The target is a putative flavohemoglobin from Dinoroseobacter, possibly a single domain of it.

Target sequence: MTQDEITLIQRSFSRIFAQKARFGALFYERFFALNPEARAMFQTSITRQSEMLIEALALVVRGMRTDGALPPKALQMAARHGRYGVTPDHYAQMGEALMDTLAEVLGDAFDTETREAWQRAYGRLSEIMIAAAAEPAPDAMAANRNTS

Starting antibody Fv, numbered sequentially along each chain: VH: QVQLQQSDAELVKPGASVKISCKASGYNFTFAITHWAKQKPEQGLEWIGYIIPYSGSAKYNEKFKGKATLTADKSSSTAYMQLNSLTSEDSAVYFCKRSSNEHWGQGTTLTVSS VL: DIQMTQSPASLSVSVGETVTITCRASENIRGFLAWYQQKQGKSPQLLVYAASNLADGVPSRFSGSGSGTQYSLKINSLQSEDFGSYYCQHRGSDVETFGGGTRLEIK

Backbone model:
Amino acid sequence: MTQDEITLIQRSFSRIFAQKARFGALFYERFFALNPEARAMFQTSITRQSEMLIEALALVVRGMRTDGALPPKALQMAARHGRYGVTPDHYAQMGEALMDTLAEVLGDAFDTETREAWQRAYGRLSEIMIAAAAEPAPDAMAANRNTS
Amino acid sequence: QVQLQQSDAELVKPGASVKISCKASGYNFTFAITHWAKQKPEQGLEWIGYIIPYSGSAKYNEKFKGKATLTADKSSSTAYMQLNSLTSEDSAVYFCKRSSNEHWGQGTTLTVSS
Amino acid sequence: DIQMTQSPASLSVSVGETVTITCRASENIRGFLAWYQQKQGKSPQLLVYAASNLADGVPSRFSGSGSGTQYSLKINSLQSEDFGSYYCQHRGSDVETFGGGTRLEIK
Repeated sequence: MTQDEITLIQRSFSRIFAQKARFGALFYERFFALNPEARAMFQTSITRQSEMLIEALALVVRGMRTDGALPPKALQMAARHGRYGVTPDHYAQMGEALMDTLAEVLGDAFDTETREAWQRAYGRLSEIMIAAAAEPAPDAMAANRNTS
Repeated sequence: QVQLQQSDAELVKPGASVKISCKASGYNFTFAITHWAKQKPEQGLEWIGYIIPYSGSAKYNEKFKGKATLTADKSSSTAYMQLNSLTSEDSAVYFCKRSSNEHWGQGTTLTVSS
Repeated sequence: DIQMTQSPASLSVSVGETVTITCRASENIRGFLAWYQQKQGKSPQLLVYAASNLADGVPSRFSGSGSGTQYSLKINSLQSEDFGSYYCQHRGSDVETFGGGTRLEIK
């Protein structure tokens, strides 16, 4: 990713943060329309899930690097998602829901360059998250060693 | 309306290659993973792997590494599976699917016969 | 990779009977298991997801249960349209694994 692409994402994210409740509600509505079975994986209210989504996005956006590396906290989140059964299909469906929600919330500010930046960033992010989720979680491995 | 239309049945000779297509409609193909499965007559289903159209990345069942190659063409919303060095063990019905649970193609029968 | 052992391989039963098909995973799959029905010459059809949730349009005589490594599909009051093949599937990771299948035949 280029620094210009990171800047476009960070600017557009600031606008999303001003509308975080609306953004989260629209995102989960779209995601569950794409994958009704994923609803069984969520035990909390949509309001709480929306707050968690915005916090996770802020973590990823603030930690973006030109080499595509994720901050350690994001890799720990990926490992937890693997333990909760988040699969490659879920990441793809979340990506579609994210792009559609960005388009609706940002309107004309979601121009071609900003859309392409988000698409590339999410594509790279999802590949890293999928790879990290497929490995044993560091906390789970440490707990297993302590109990054996 | 979501549909996955697979290419027609193939009859081929041992040692040949074949490319099976899976054309998608009714959804955003670029952000949807296409999975492939094999079913031999009177046998169970085997997962082959998946392709992510946006990145071109694929994941394979170890059994099918070197046998199958998965690709996607975003502009035509079509996923492809190429099978190489065909033997009679490759005779099967092959399915594509959009997700692990909802939409399957109709299947493509491959017969490898001398 | 996770191995799924499905039993029985085949079963002959009469209409009206209750059938139970089991699936054992080689490790804890945390309920990320689906059940499919497949009629001859057709694509598989989802019956159950997340171990116990019925897919839309599936009759209530079907039910899924289990946790950890042990899962079951139960068909109460079997109907003539229920014969065919049944498969379990693990899908809680980046690799999918099917069970060997159960052929359900009318006696």

All structures and mutation effects here are inferred from a model's predictions, and none is measured.

What happens when the first trial combines VH Tyr50→Phe, VH Ser100→Asp and VL Asp94→Glu? Tyr50 and Asp94 both rest against the target's Pro88, while Ser100 has no steady contact. Predicted binding is greatly reduced, and the model finds no reliable pose. The changes near Pro88 may be responsible, but no mutation can be singled out. The starting design remains the parent sequence, the best so far, on which each trial builds.

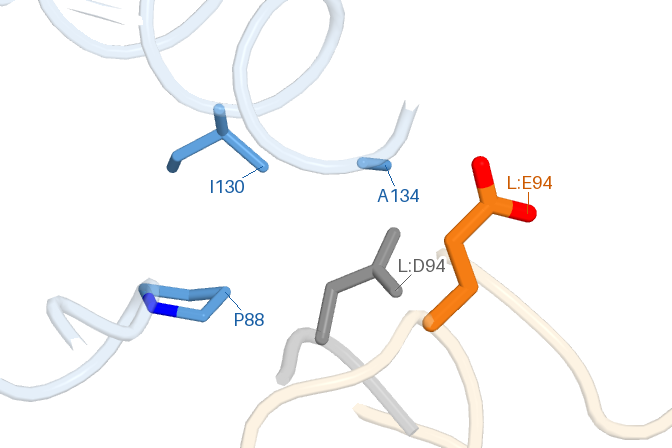
VL Asp94→Glu near target Pro88, Ile130 and Ala134, with the old side chain gray, the new one orange and target residues blue. These views use one predicted model apiece and draw its polar contacts as dashes; the text goes by what most predictions agree on, which may be fewer bonds.

How does VL Arg30→Ile fare, given that this CDR-L1 arginine hydrogen-bonds to the backbone of target Gly82 and Arg83? It comes out far behind in the prediction, with no dependable placement. Isoleucine's side chain cannot donate hydrogen bonds, which probably costs this loop an anchor.

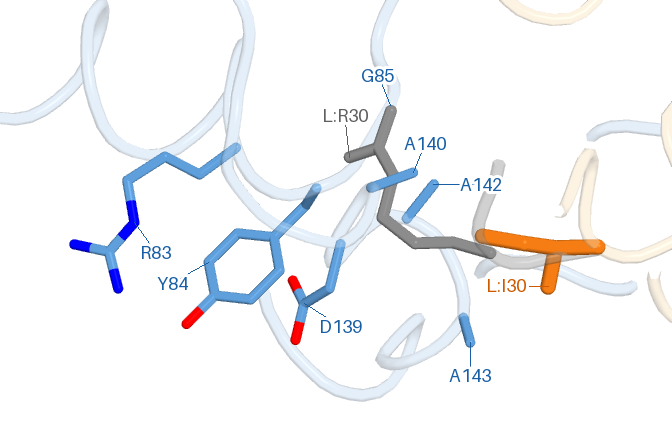
VL Arg30→Ile beside target Arg83, Tyr84 and Gly85.

What about VH Ala32→Ser with VL Asp94→Asn and VL Val95→Pro? Of these, only Asp94 steadily touches the target, at Pro88. By the model, the variant is much less likely to bind, and its position is uncertain. Proline could reshape CDR-L3, or the lost charge could matter, but the trial cannot separate these effects.

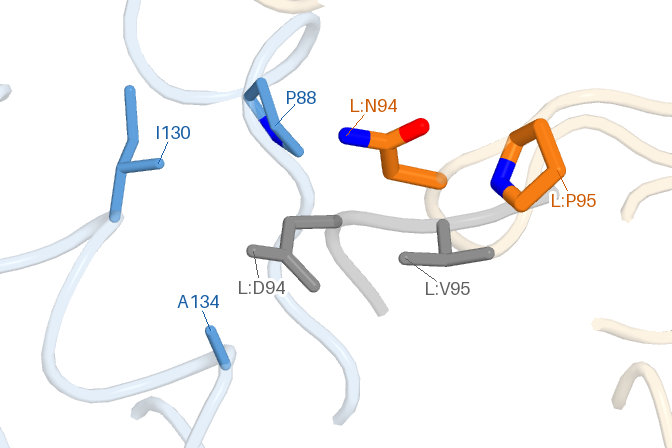
VL Asp94→Asn and Val95→Pro near target Pro88, Ile130 and Ala134.

The next trial makes VH Ser99→Ala, VL Tyr49→Val and VL Arg91→Ser; what follows? Ser99 grazes target Asp89 and Gln93, while framework Tyr49 packs against target Glu37 and Arg91 forms a salt bridge with it. The variant ranks far worse and yields no convincing complex. Shortening both partners of Glu37 together may leave that edge unsupported.

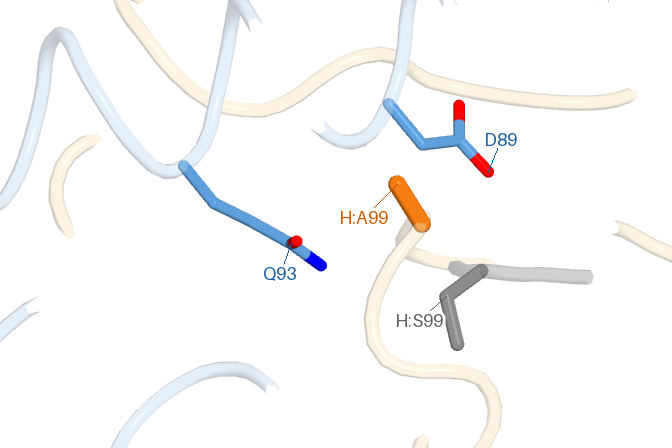
VH Ser99→Ala beside target Asp89 and Gln93.

Where do VH Asn28→Thr, VL Arg30→Asn and VL Asp94→Glu lead? The original residues meet target Glu96, the Gly82–Arg83 backbone and Pro88, respectively. Predicted binding is reduced. Glu94 still lies against Pro88, but Thr28 only brushes Glu96, and Asn30 merely skims target Arg145. VH Arg98 gains a salt bridge to target Glu96, and VH Ser100 and Asn101 reach target Leu34, apparently without making up the difference. The lost backbone anchor is again a plausible cause.

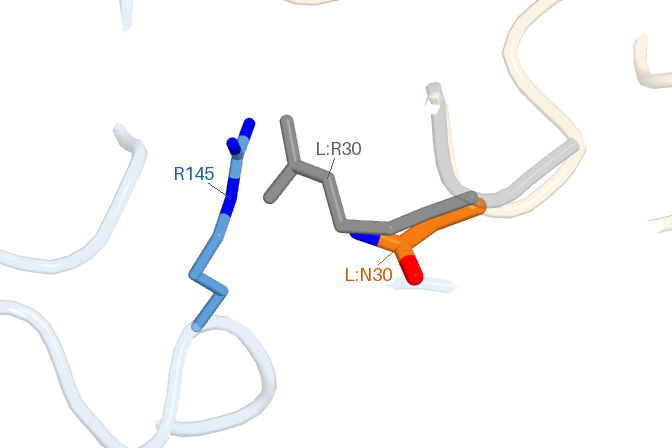
VL Arg30→Asn near target Arg145, with the parent overlaid on the new pose.

What does VH Glu102→Trp do at a CDR-H3 position with no steady target contact? Predicted binding is essentially unchanged, so the parent sequence stays. The tryptophan settles against target Pro36 and Glu37, and VH residues 98 to 100 engage target Glu96, Gln93 and Leu34. However, VH Ser55 and Ser57 lose their hydrogen bonds to target Glu127, and VH Ile33 leaves Asp89. The gains and losses seem to cancel.

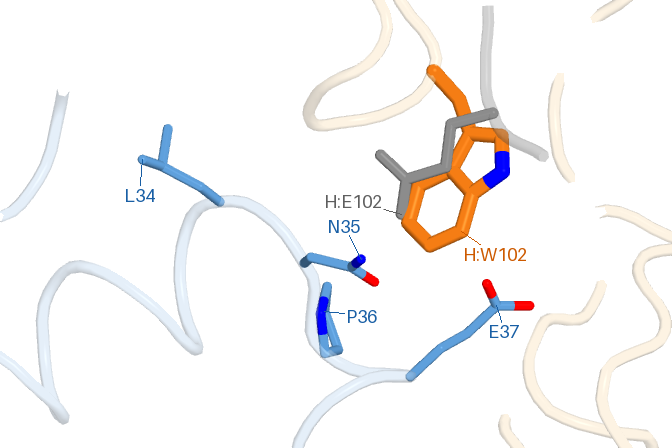
VH Glu102→Trp beside target Leu34, Asn35, Pro36 and Glu37.

And VH Ser99→Lys, where the serine lightly touches target Asp89 and Gln93? It comes out about level in the prediction and is not kept. Lysine forms a salt bridge with Asp89, and VH Arg98 forms one with target Glu96. The charges suit this acidic patch, but the cost of stripping water from them may offset the benefit.

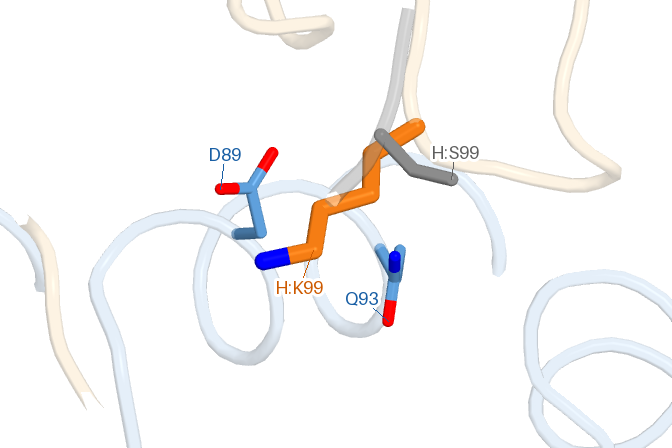
VH Ser99→Lys beside target Asp89 and Gln93.

What if the only mutation is VL Asp94→Gly, at the CDR-L3 residue lying against target Pro88? This ranks far worse. Glycine makes only glancing contact with target Thr87 and Pro88. Since the earlier variants carrying glutamate or asparagine also fell behind, aspartate's particular length and charge may help to shape the loop.

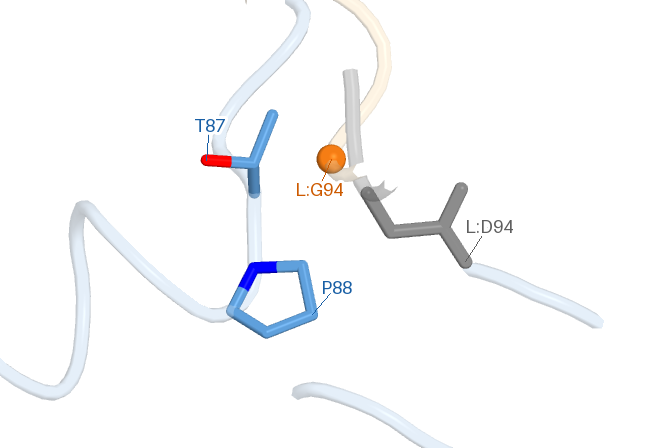
VL Asp94→Gly near target Thr87 and Pro88, with the parent overlaid on the new pose.

How do VH Asn28→Ser, VH Ile52→Arg and VL Glu96→Ala work together? Asn28 packs against the target's Glu96, Ile52 grazes target Ile130, and VL Glu96 sits near the like-charged target Asp89. The model makes binding much less likely. Arg52 hydrogen-bonds to target Ser126, packs on Ile130 and pairs with Glu127, while Ala96 removes the charge conflict and VH Arg98 pairs with target Glu96. Yet Ser28 hardly reaches that glutamate, VH Phe31 loses it and Gly95, and VH Ile33 loses Asp89. The weakened CDR-H1 packing may outweigh the attractive new chemistry.

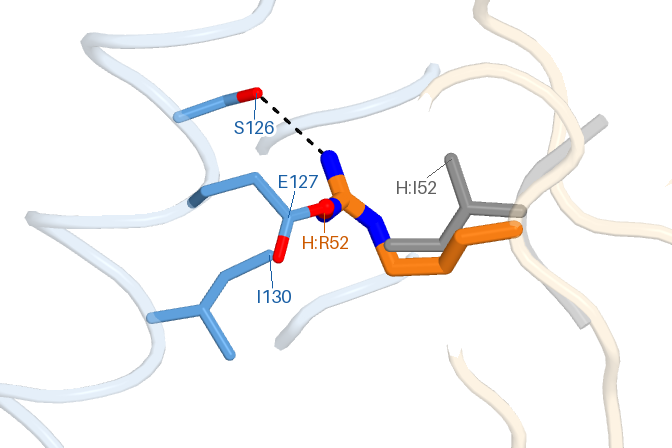
VH Ile52→Arg beside target Ser126, Glu127 and Ile130.

What comes of VH Thr34→Met, VH Asn101→Gly and VL Arg91→Lys? Neither VH residue has a steady contact, whereas Arg91 pairs with target Glu37. The combination falls far behind in the prediction. Lys91 just brushes target Thr87, and both new VH residues stay off the target. VH Ile33 loses Asp89 as VH Arg98 gains target Glu96. These contacts do not reveal which mutation is responsible.

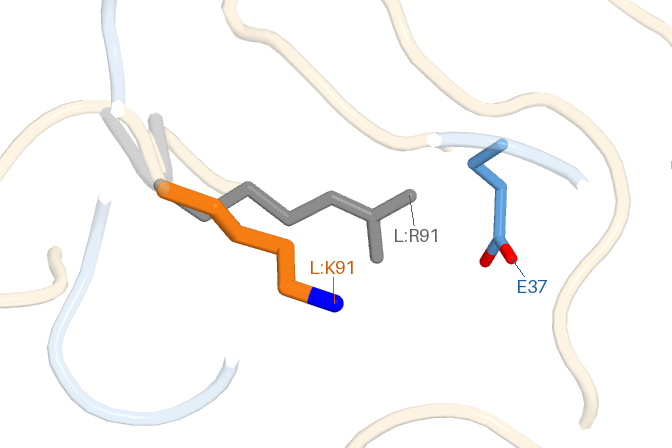
VL Arg91→Lys with target Glu37.

What is the effect of VH Ser55→Tyr, replacing a CDR-H2 serine that packs against and hydrogen-bonds to target Glu127? Predicted binding drops sharply, and no trustworthy pose emerges. The loop lies close to the target helix here, so a ring probably cannot fit where the serine does.

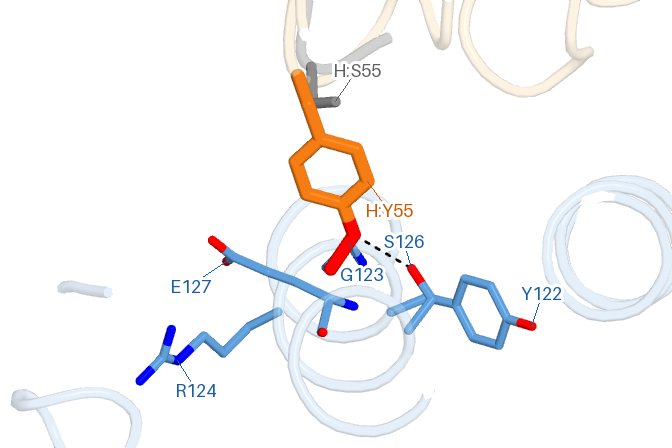
VH Ser55→Tyr beside target Tyr122, Gly123, Arg124, Ser126 and Glu127.

How does a trial of VH Tyr54→Phe, VH Ser57→Glu and VL Asp94→Leu turn out? Tyr54 covers target Gly123, Ser57 hydrogen-bonds to target Glu127, and Asp94 meets target Pro88. It ranks far worse, and the model cannot place it with confidence. Glu57 would be expected to repel Glu127, though either of the other mutations could contribute.

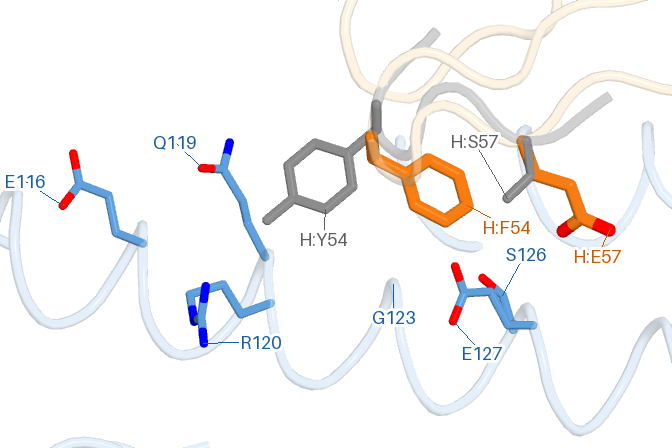
VH Tyr54→Phe and Ser57→Glu near target Arg120, Gly123, Ser126 and Glu127.

What does VL Arg91→Lys do alone, at the salt bridge to target Glu37? It comes out ahead in the prediction and becomes the parent sequence. Lys91 has no steady target contact, and VH Ser55 gains packing on target Gly123. The hydrogen bonds from VH His35 to Asp89 and VH Ser57 to Glu127 disappear, as does the contact of VL Asp94 with Pro88, so the contacts do not explain the gain. The salt bridge appears dispensable, and the earlier setback with this lysine must involve VH Thr34→Met, VH Asn101→Gly or both.

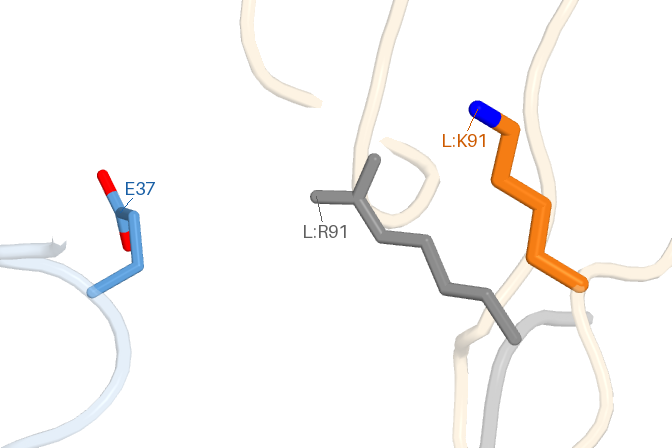
VL Arg91→Lys as a single mutation, shown with target Glu37.

What about VH Ser57→Leu, where the serine now simply packs against target Glu127? By the model, this variant is far less likely to bind. Leucine makes no steady contact, and VH Tyr54 loses its packing on target Ser126. A larger, nonpolar side chain probably sits poorly beside the glutamate and disturbs CDR-H2.

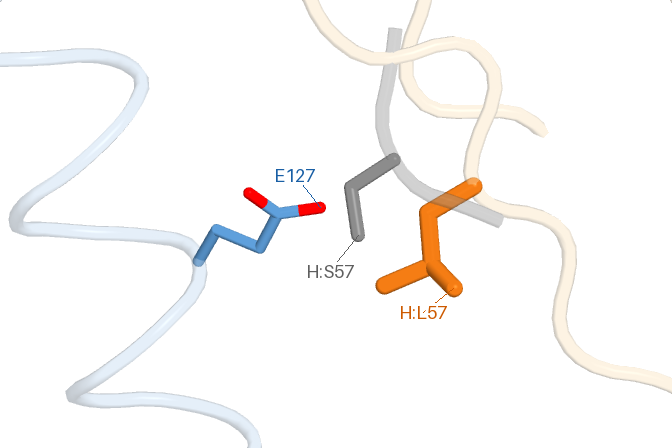
VH Ser57→Leu near target Glu127.

What results from VH Ile52→Tyr, VH Pro53→Ala and VH Asn101→Leu? Ile52 skims target Ile130, and the other two lack steady contacts. Predicted binding is improved, and all three mutations join the parent sequence. Tyr52 hydrogen-bonds to target Ser126 and packs on it and Ile130; Ala53 stays off the target, and Leu101 brushes target Leu34 and Pro36.

The pose shifts: VH Phe31 gains target Tyr122 and Gly123, and VH His35 regains its hydrogen bond to Asp89, while VH Asn28 and Phe31 leave target Glu96 and VH Tyr54 leaves Ala92. Tyrosine's ring and hydroxyl suit a mixed nonpolar and polar patch. Arginine reached the same patch in a variant that fell behind, however, so the gain can only be credited to the set.

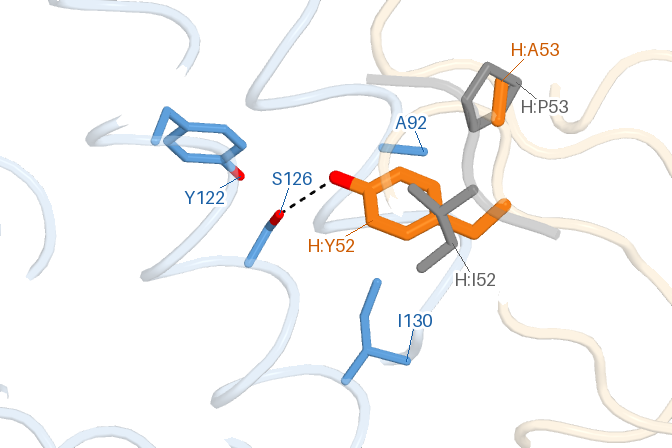
VH Ile52→Tyr and Pro53→Ala near target Ala92, Tyr122, Ser126 and Ile130.

How do VH Ser55→His, VH Arg98→Asp and VH Leu101→Phe fare? Ser55 rests on target Glu127, Arg98 forms a salt bridge with target Glu96, and Leu101 lightly touches target Leu34 and Pro36. The variant ranks far worse, has no reliable pose and is dropped. Asp98 would face a like charge, and His55 may crowd the helix as tyrosine seemed to, but neither effect is isolated.

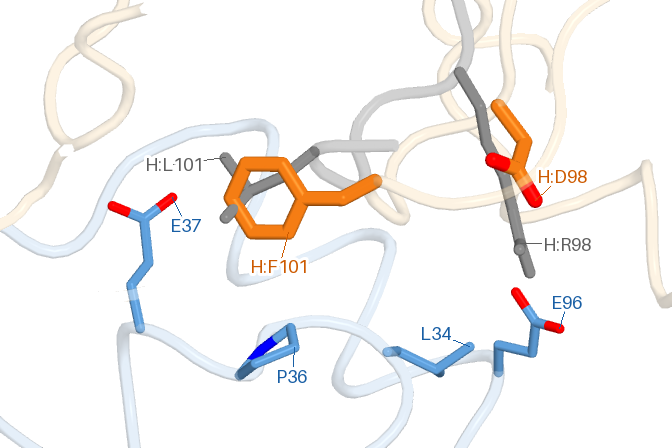
VH Leu101→Phe and Arg98→Asp near target Leu34, Pro36, Glu37 and Glu96.

The best design overall carries VL Arg91→Lys with VH Ile52→Tyr, Pro53→Ala and Asn101→Leu. It ranks far better than the start, and its predicted interface is confident.

Final sequence: VH: QVQLQQSDAELVKPGASVKISCKASGYNFTFAITHWAKQKPEQGLEWIGYIYAYSGSAKYNEKFKGKATLTADKSSSTAYMQLNSLTSEDSAVYFCKRSSLEHWGQGTTLTVSS VL: DIQMTQSPASLSVSVGETVTITCRASENIRGFLAWYQQKQGKSPQLLVYAASNLADGVPSRFSGSGSGTQYSLKINSLQSEDFGSYYCQHKGSDVETFGGGTRLEIK

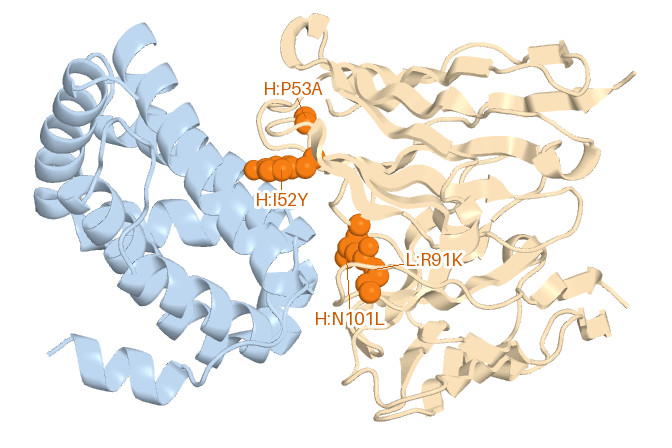
The final complex, with the target pale blue, the binder pale orange and side chains that differ from the start as orange spheres.

Against this target, the predictions favor aromatic and nonpolar side chains laid across its helices. VH Phe31 covers target Gly95, Met99, Gln119, Tyr122 and Gly123; VH Ile33 meets Pro88 and Ala92; and VH Tyr50 also meets Pro88. VH Tyr52 serves target Ser126 and Ile130, with VH Tyr54 over Gly123 and Glu127. At the edge, VL Phe32 rests on target Met41, and VL Tyr49 on Pro36 and Glu37.

The target's acidic residues take polar or positive partners in the model: VH His35 for Asp89, VH Arg98 for Glu96, and a small serine at VH 55 for Glu127. The predictions also favor keeping VH Ser57, VL Asp94 and VL Arg30, although Arg30 is not among the final design's main contacts. They prefer lysine to arginine at VL 91. They argue against bulk at VH 55 or 57 and, less directly, against acidic side chains facing target Glu96 or Glu127. An added salt bridge is not enough in itself to improve predicted binding.